# Nanobody mutations at an interface with dephospho-CoA kinase

The target is dephospho-CoA kinase from Bacillota.

Target sequence: MKVIGITGGVGSGKSEVLKFLEQEYGAVVCQMDEVAKQIQKKGTQAFSRIVQEFGEQIVGNNGELDRMKLGSCVFADEKKLQRLNDIVHPEVLEWVRKDILKKKEECCSYYIVEAALLPEVGKELCDELWYIYTDEAVRRERLKSSRHYTDEKITRMIASQPVEEVFRKACTVVIDNSGDFEATKRQIGDRLNK

Starting nanobody, numbered sequentially along the chain: QLQLVESGGGLVQPGGSLRLSCAASGFKPNHDPYAWVRQPHGKGLEYIATIYKNEGLTWYSDSVKGRFTISRDNAKNTLYLQMNSLKPEDTAMYYCARLVKLIFGEPGFYKGQGTQVTVSS

Here is the predicted structure of the unmutated complex.
């Protein structure tokens, strides 16, 4: 089984690429942000450690973590932010490693690991890394038109991401998704020899 | 405690200039993206200028482009906003903000207490 890491800037069209790989190549898709949400649910080890670290005031009325209260607690304090990441990151990696082993035993041909910060958070999980490149002007237009993001939100999201050079140095494959999706599909097909 | 402290606000006439400062203690301005944000009374936050880790890379909103300049002095751990050709609509509380990333999820920010800028005849 081949484990492919997929990353790219916000608005790069990663979701279309992931769907195409799932539908046309039977790929198993693992989005690390979704794993992070699942492992932080009430009753998990990460949930308990987060509450122990930051106090019960970050728990909402439904018994789950209140993301606004937790954010208010950690964004003001670099050490608290680091402690939160140190709790969550290892739990996500362990979950993904177990799922990779399970899918390998199920004889899946492709396992996709996706994250916005994949070179920093999950490089070791992957046999190769793909950068989904989209020109910044195109990314901004897609975010405004399809997700209705404000210029403020787009700038904040882009500013938190690695610059393009970091992605290109870390990733061995570049897929250009700036144009029509048929051109993107050809690049993917050429890489996978299908 | 990590702190961002804004200063340099005040009352100024239309067409005037101000220079805002942001003293960053416990943060390293050259390692993280920083922004100036403003909040007009009774309105939401507006990001107006961002300076990235690379000092040659900046962003400005259309409302301030060509009039405002963001900069930083890494030796003093201080960010600046030079505001020229001020207009009454620039009246707001101005905040310095550090943009922070979570490993997973949407990015956040930490802002100071702000400094008031009032542009009025």
């Amino acid at each position: 089984m081949k484990v492919i890491g997929i990353t790219g800037g916000v608005g790069s069209g990663k979701s279309e690429v992931l769907k195409f790989l799932e539908q046309e190549y039977g790929a198993v898709v693992c989005q690390m942000d979704e794993v992070a949400k699942q492992i932080q649910k009430k009753g998990t080890q990460a949930f308990s450690r987060i509450v122990q670290e930051f106090g019960e005031q970050i728990v909402g009325n439904n018994g789950e973590l209140d993301r606004m209260k937790l954010g208010s607690c950690v964004f003001a304090d670099e050490k608290k932010l680091q402690r939160l990441n140190d709790i969550v990151h290892p739990e996500v990696l362990e979950w993904v490693r177990k799922d990779i082993l399970k899918k390998k035993e199920e004889c899946c041909s492709y396992y996709i690991v996706e994250a916005a910060l994949l070179p920093e958070v999950g490089k070791e999980l992957c046999d190769e890394l793909w950068y989904i490149y989209t020109d910044e002007a195109v990314r901004r237009e897609r975010l405004k038109s399809s997700r209705h993001y404000t210029d403020e939100k787009i700038t904040r999201m882009i500013a938190s991401q690695p610059v393009e050079e970091v992605f290109r140095k870390a990733c061995t494959v570049v897929i250009d998704n700036s144009g029509d999706f048929e051109a993107t599909k050809r690049q993917i097909g050429d890489r996978l020899n299908k | 405690q990590l702190q961002l402290v804004e200063s340099g606000g005040g009352l100024v006439q239309p067409g005037g200039s101000l220079r805002l400062s942001c003293a960053a203690s416990g943060f390293k301005p050259n390692h993280d993206p920083y922004a100036w944000v403003r909040q007009p009374h009774g309105k939401g936050l507006e990001y107006i200028a961002t300076i990235y880790k690379n000092e040659g890379l900046t962003w400005y909103s259309d409302s301030v482009k060509g009039r405002f300049t963001i900069s930083r002095d890494n030796a003093k751990n201080t960010l600046y906003l030079q505001m020229n050709s001020l207009k009454p609509e620039d009246t707001a509380m101005y905040y310095c903000a550090r943009l922070v990333k979570l490993i997973f999820g949407e990015p956040g920010f930490y802002k100071g207490q702000g400094t008031q800028v009032t542009v009025s005849s």

All structures and binding outcomes are in silico predictions, judged by a model's interface score rather than measured.

## CDR3 and its flanking contacts

Variant 1, F27G/L102Y/E106L, is far inferior by the score to its parent, the starting nanobody. In the parent's CDR3 loop, L102 rests against target F75 and E106 forms a salt bridge with target K153, while F27 in CDR1 has no stable contact. The mutations enlarge a packing side chain, remove a charge pair and may loosen CDR1. The variant has no reliable pose, so its new contacts are unknown.

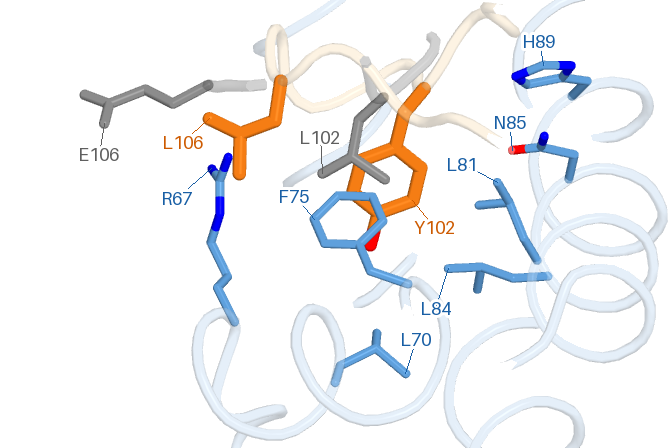
L102Y and E106L near target R67, F75, L84 and H89, with old side chains in gray, new ones in orange and target residues in blue. In every panel, a dashed line is a polar contact in that particular model; the text follows the consensus of the predictions, so the two can differ.

W59Y/G108I/Y110M, variant 2, is also greatly inferior. Binder W59, just beyond CDR2, packs against target T155. Late in CDR3, G108 grazes target F75 and Y110 covers target F75 and A76. Reduced aromatic surface or crowding at position 108 could be responsible, but no dependable pose distinguishes them.

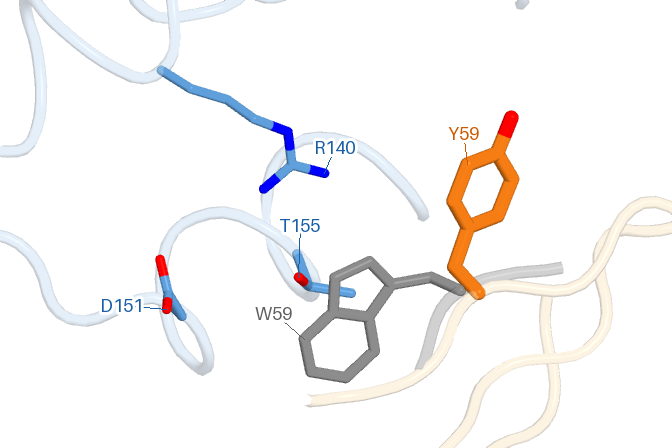
W59Y laid onto the parent's pose, beside target R140, D151 and T155.

Variant 3 carries V100Y/K101T/F104Y and is inferior by the score. In the parent, V100 contacts target F75, K101 pairs with target E120, and F104 sits in a largely nonpolar pocket of target M32, A36, V88, H89, V92 and V121. Threonine cannot keep the salt bridge, and a tyrosine hydroxyl may be costly to bury, although the new geometry is uncertain.

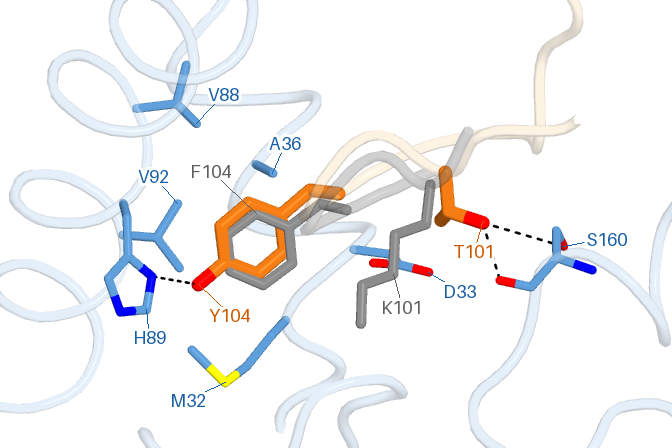
F104Y and K101T with target M32, A36, H89 and S160.

For variant 4, P33M/L102R/Y110M, the score is far inferior. Binder P33, in CDR1, originally just brushes target A159, while L102 and Y110 both lie against target F75. The complex is not confidently placed, but adding a charge and removing a ring plausibly suit this phenylalanine poorly.

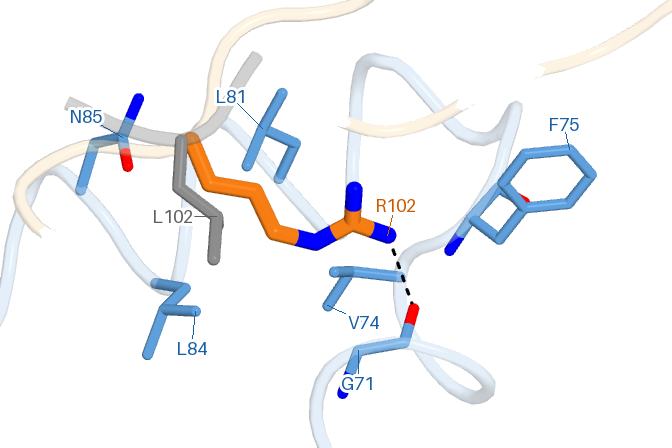
L102R among target V74, F75, L81 and L84.

## The CDR3 tip and the pocket around target H89

Variant 5, K101E/I103L/F104G, is inferior to the parent. At the loop tip, the original I103 packs against target N85, H89 and V121. Leucine changes its branching, glycine removes the neighboring ring, and E101 reverses the charge that paired with target E120. Without a trustworthy pose, these effects cannot be separated.

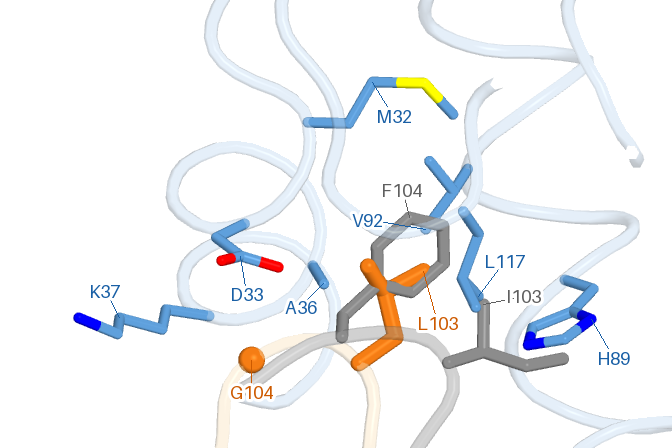
F104G and I103L near target M32, A36, K37 and H89.

Variant 6, I103L/F104G/E106L, is far inferior by the score. It shares the tip mutations of variant 5 but gives up the salt bridge to target K153 instead of that to E120. The larger drop suggests that E106L is less tolerated than K101E in this background, though no reliable structure shows why.

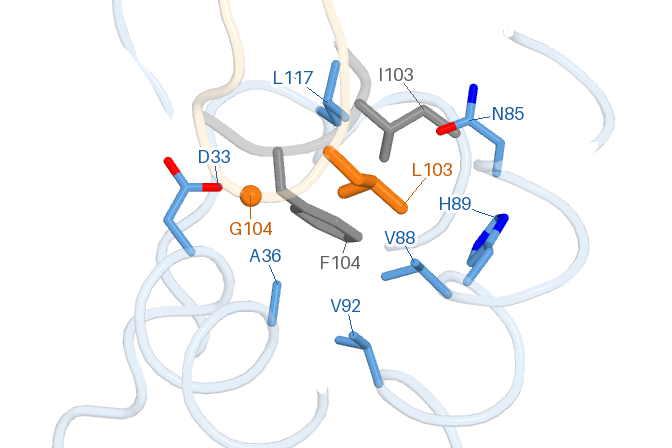
F104G and I103L with target N85, V88, H89 and V92.

With W59S/I103H/P107E, variant 7 is much inferior. The parent's P107 packs against target M157 and S160, and its backbone hydrogen-bonds to target R156. All three mutations put polar groups at packing positions, and losing proline may also relax the loop. Their new contacts are unresolved.

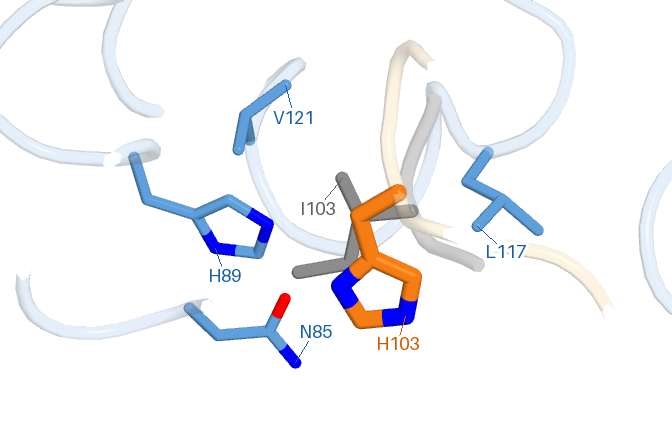
I103H beside target N85, H89, L117 and V121.

P33N/K101G/F104G makes variant 8 far inferior by the score. It removes both the lysine paired with target E120 and the ring in the pocket, and yields no convincing pose. Two new glycines and one fewer proline may leave the loops more mobile without compensating contacts.

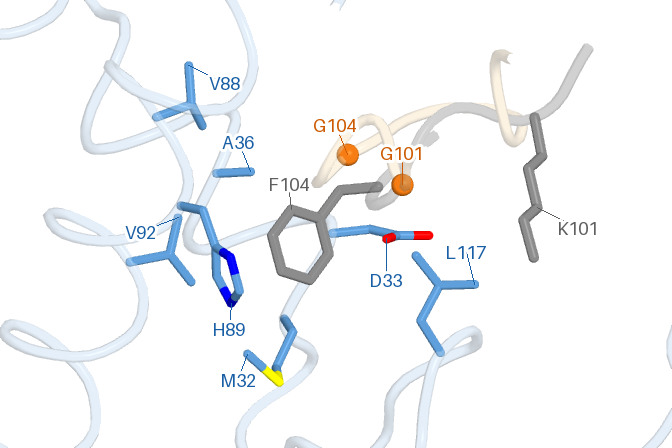
F104G and K101G near target M32, D33, H89 and L117.

Variant 9, F104G/E106L/P107D, is likewise greatly inferior. The pocket ring, the charge paired with target K153 and the proline against target M157 and S160 disappear together. The binder's placement is uncertain, and no single mutation can be blamed.

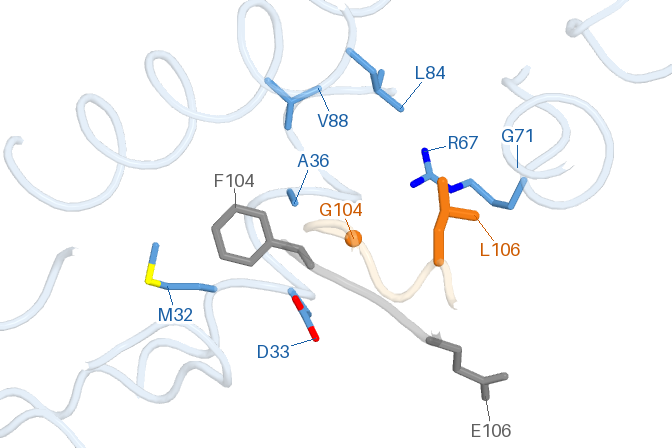
F104G and E106L with target D33, A36, R67 and L84.

In variant 10, I103F/F104R/P107I gives a far inferior score. A larger side chain replaces the isoleucine against target N85 and H89, a cation replaces the pocket ring, and proline's backbone restraint is lost. Crowding and charge burial are plausible costs, unconfirmed by any dependable pose.

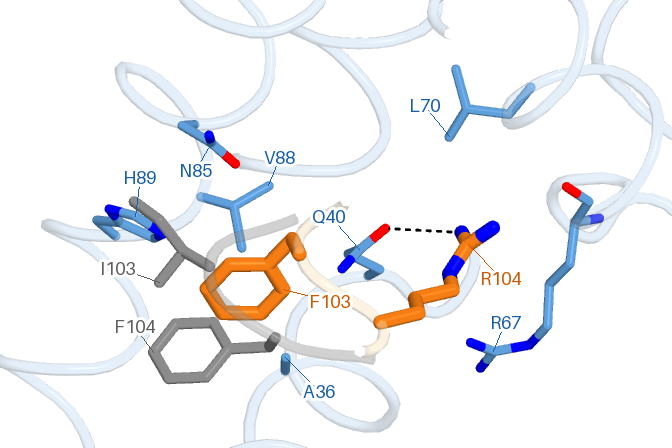
F104R and I103F among target Q40, R67, N85 and H89.

## The sides of CDR3 and target D33, F75 and R156

Variant 11, Y52T/G105P/Y110F, is far inferior to the parent. Originally, Y52 in CDR2 lies against target A159, and the backbone of G105 hydrogen-bonds to target D33. Proline lacks an amide hydrogen and restricts the turn, so it looks more disruptive than removing the hydroxyl of Y110 beside target F75 and A76. This is an inference, as the variant cannot be placed reliably.

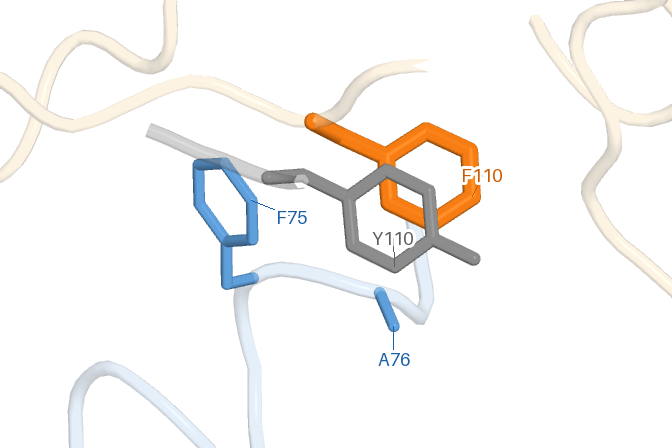
Y110F beside target F75 and A76.

V100W/L102Y/F104Y, variant 12, is far inferior by the score. Both aliphatic side chains against target F75 become large aromatics, and the pocket ring gains a hydroxyl. The pose is uncertain, but together with variants 1 and 3 the result suggests limited room at binder positions 100 and 102.

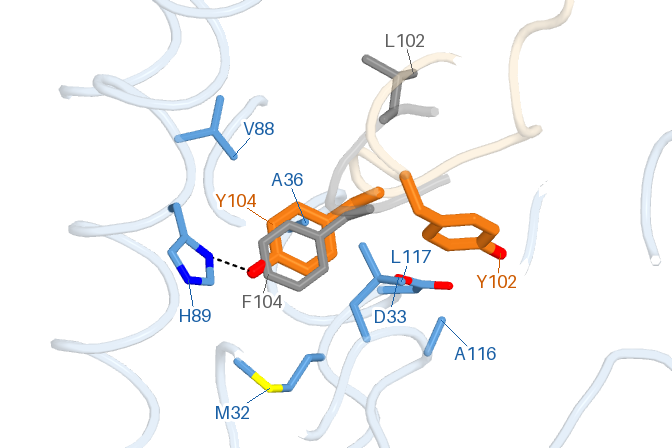
F104Y and L102Y near target M32, H89, A116 and L117.

Variant 13 combines K101H/I103L/G105E and is greatly inferior. Mostly neutral histidine is a poor substitute in the salt bridge to target E120, and E105 puts an acid where glycine approached target D33. Repulsion or a strained turn may follow, though the new contacts are undetermined.

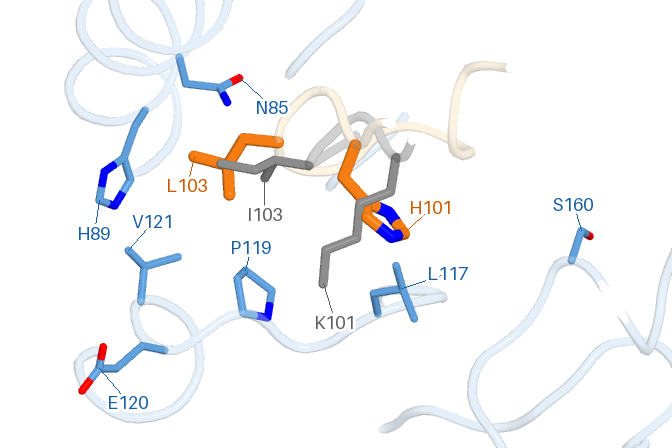
I103L and K101H with target H89, L117, E120 and V121.

Variant 14, I103L/F104G/F109Y, is inferior by the score. The parent's F109 only skims target F75 and R156, and no reliable pose shows what an added hydroxyl does. Every variant containing I103L/F104G has fallen below the starting nanobody, which remains the parent.

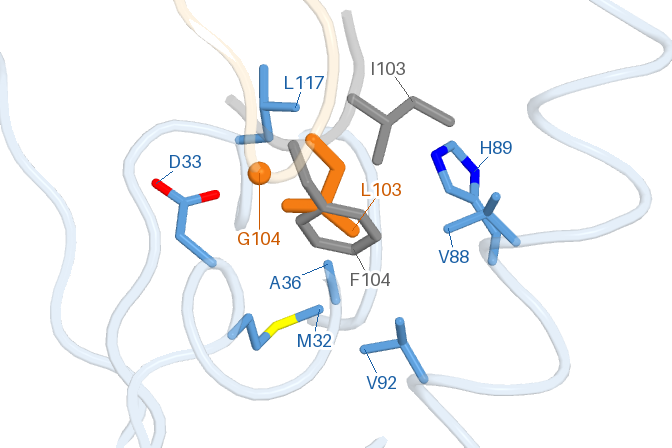
F104G and I103L beside target M32, A36, V88 and V92.

Variant 15, F104G/P107D/F109E, is superior by the score and becomes the parent. Binder E109 forms a salt bridge with target R156, replacing a marginal aromatic contact. G104 lightly touches target D33, A36, K37 and R67, and D107 grazes target F75 and M157.

The pose also shifts. Binder P33 now packs against target S160, T50 hydrogen-bonds to the backbone of target A159, and Y52 moves from target A159 to P162. Binder Y47 loses target E152, and I103 loses target V121. Variant 9 also contained F104G/P107D, so the difference lies in gaining E109, keeping E106, or both. The new charge pair may support a pose that does without the F104 ring.

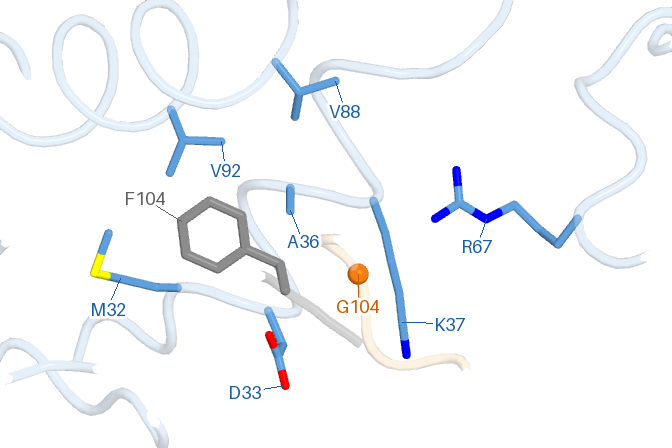
F104G with target D33, A36, K37 and R67.

Variant 16 adds R98Y/I103L/G105N and is inferior to this new parent, which is retained. In the parent, R98 at the base of CDR3 pairs with target E78. Binder I103 packs against target N85, V88 and H89 while its backbone hydrogen-bonds to target Q40 and R67, and G105 lightly contacts target D33. Tyrosine forfeits the salt bridge and the other mutations may distort the tip, but the resulting pose is unreliable.

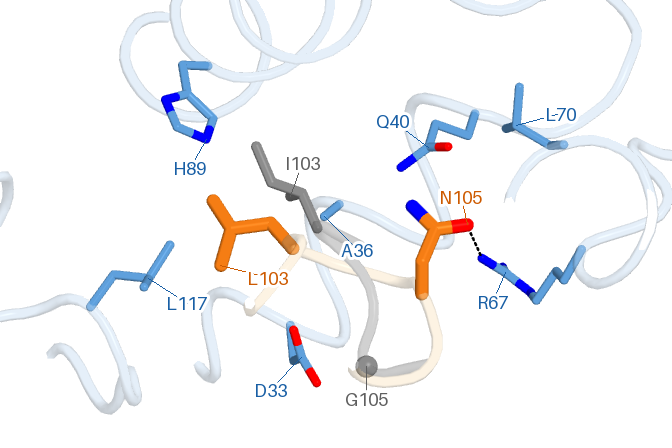
I103L and G105N near target D33, Q40, R67 and H89.

With P33N/K101L/E106L, variant 17 is far superior by the score, and its mutations are kept. Binder N33 exchanges proline's packing against target S160 for hydrogen bonds to the backbone of target A159 and Q161. K101 had only glancing contacts with target D33, F75 and A116, whereas L101 packs against target L117, S160 and Q161. L106 gives up glutamate's salt bridge with target R67 but still lies against that residue and also reaches target F75.

Elsewhere, binder L2, F27 and K28 gain contacts with target D77, A76 and E78, respectively. Binder T50 and W59 lose target A159, and Y52 loses target P162. The three mutations share the credit. P33N and E106L both appeared in inferior variants, so their value probably depends on the accompanying mutations and the shifted pose.

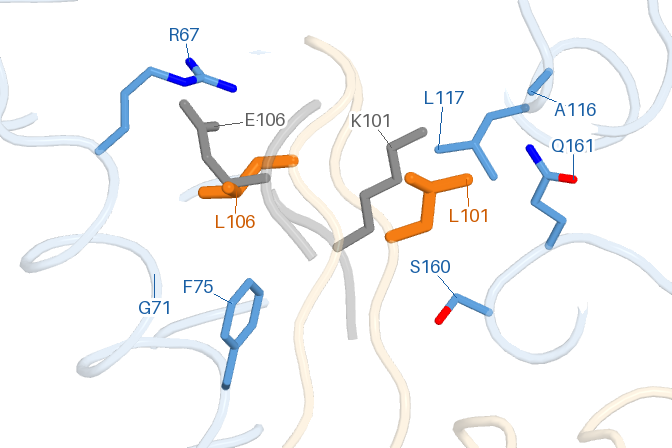
E106L and K101L with target R67, F75, L117, S160 and Q161.

## The assembled interface

The best design is variant 17, which carries P33N/K101L/F104G/E106L/P107D/F109E. It is far superior by the score to the starting nanobody, and its interface is predicted with moderate confidence.

Final sequence: QLQLVESGGGLVQPGGSLRLSCAASGFKPNHDNYAWVRQPHGKGLEYIATIYKNEGLTWYSDSVKGRFTISRDNAKNTLYLQMNSLKPEDTAMYYCARLVLLIGGLDGEYKGQGTQVTVSS

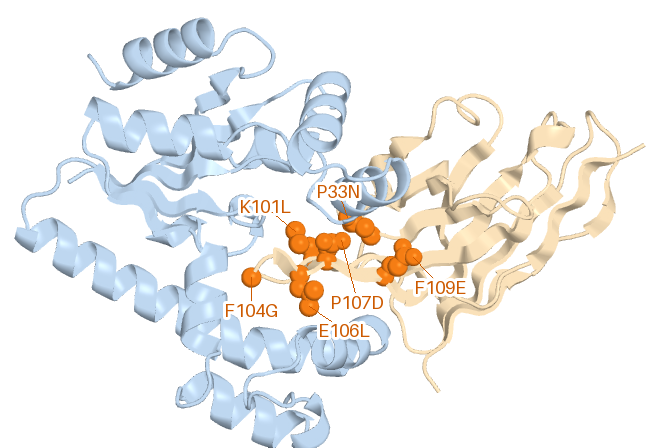
The whole final complex, with the target in pale blue, the binder in pale orange and side chains that differ from the start as orange spheres.

The predictions favor a CDR3 of medium-sized aliphatic side chains around a glycine turn. Binder V100, L102 and L106 surround target F75, with Y110 against neighboring A76, and L101 lies against target L117. Binder I103 packs against target M32, A36, H89 and V92, taking over much of the pocket first held by F104. The backbones of G104 and G105 hydrogen-bond to target D33, and G104 also bonds to target R67.

Around this core, the favored residues are polar and complementary. Acids at binder positions 107 and 109 face target R156, with D107 now making the salt bridge and E109 packing alongside. Binder N33 engages the target backbone at A159 and Q161, and binder K53 pairs with target E120. Binder K28, H31 and R98 gather around target E78, although binder D32 leaves a like charge nearby.

The predictions disfavor combinations that put bulky or charged residues at binder positions 100 and 102, or that replace R98, I103, G105, W59 or Y110. Because every variant changes three residues, these preferences apply to combinations, and a mutation found in an inferior variant can still belong in a superior one.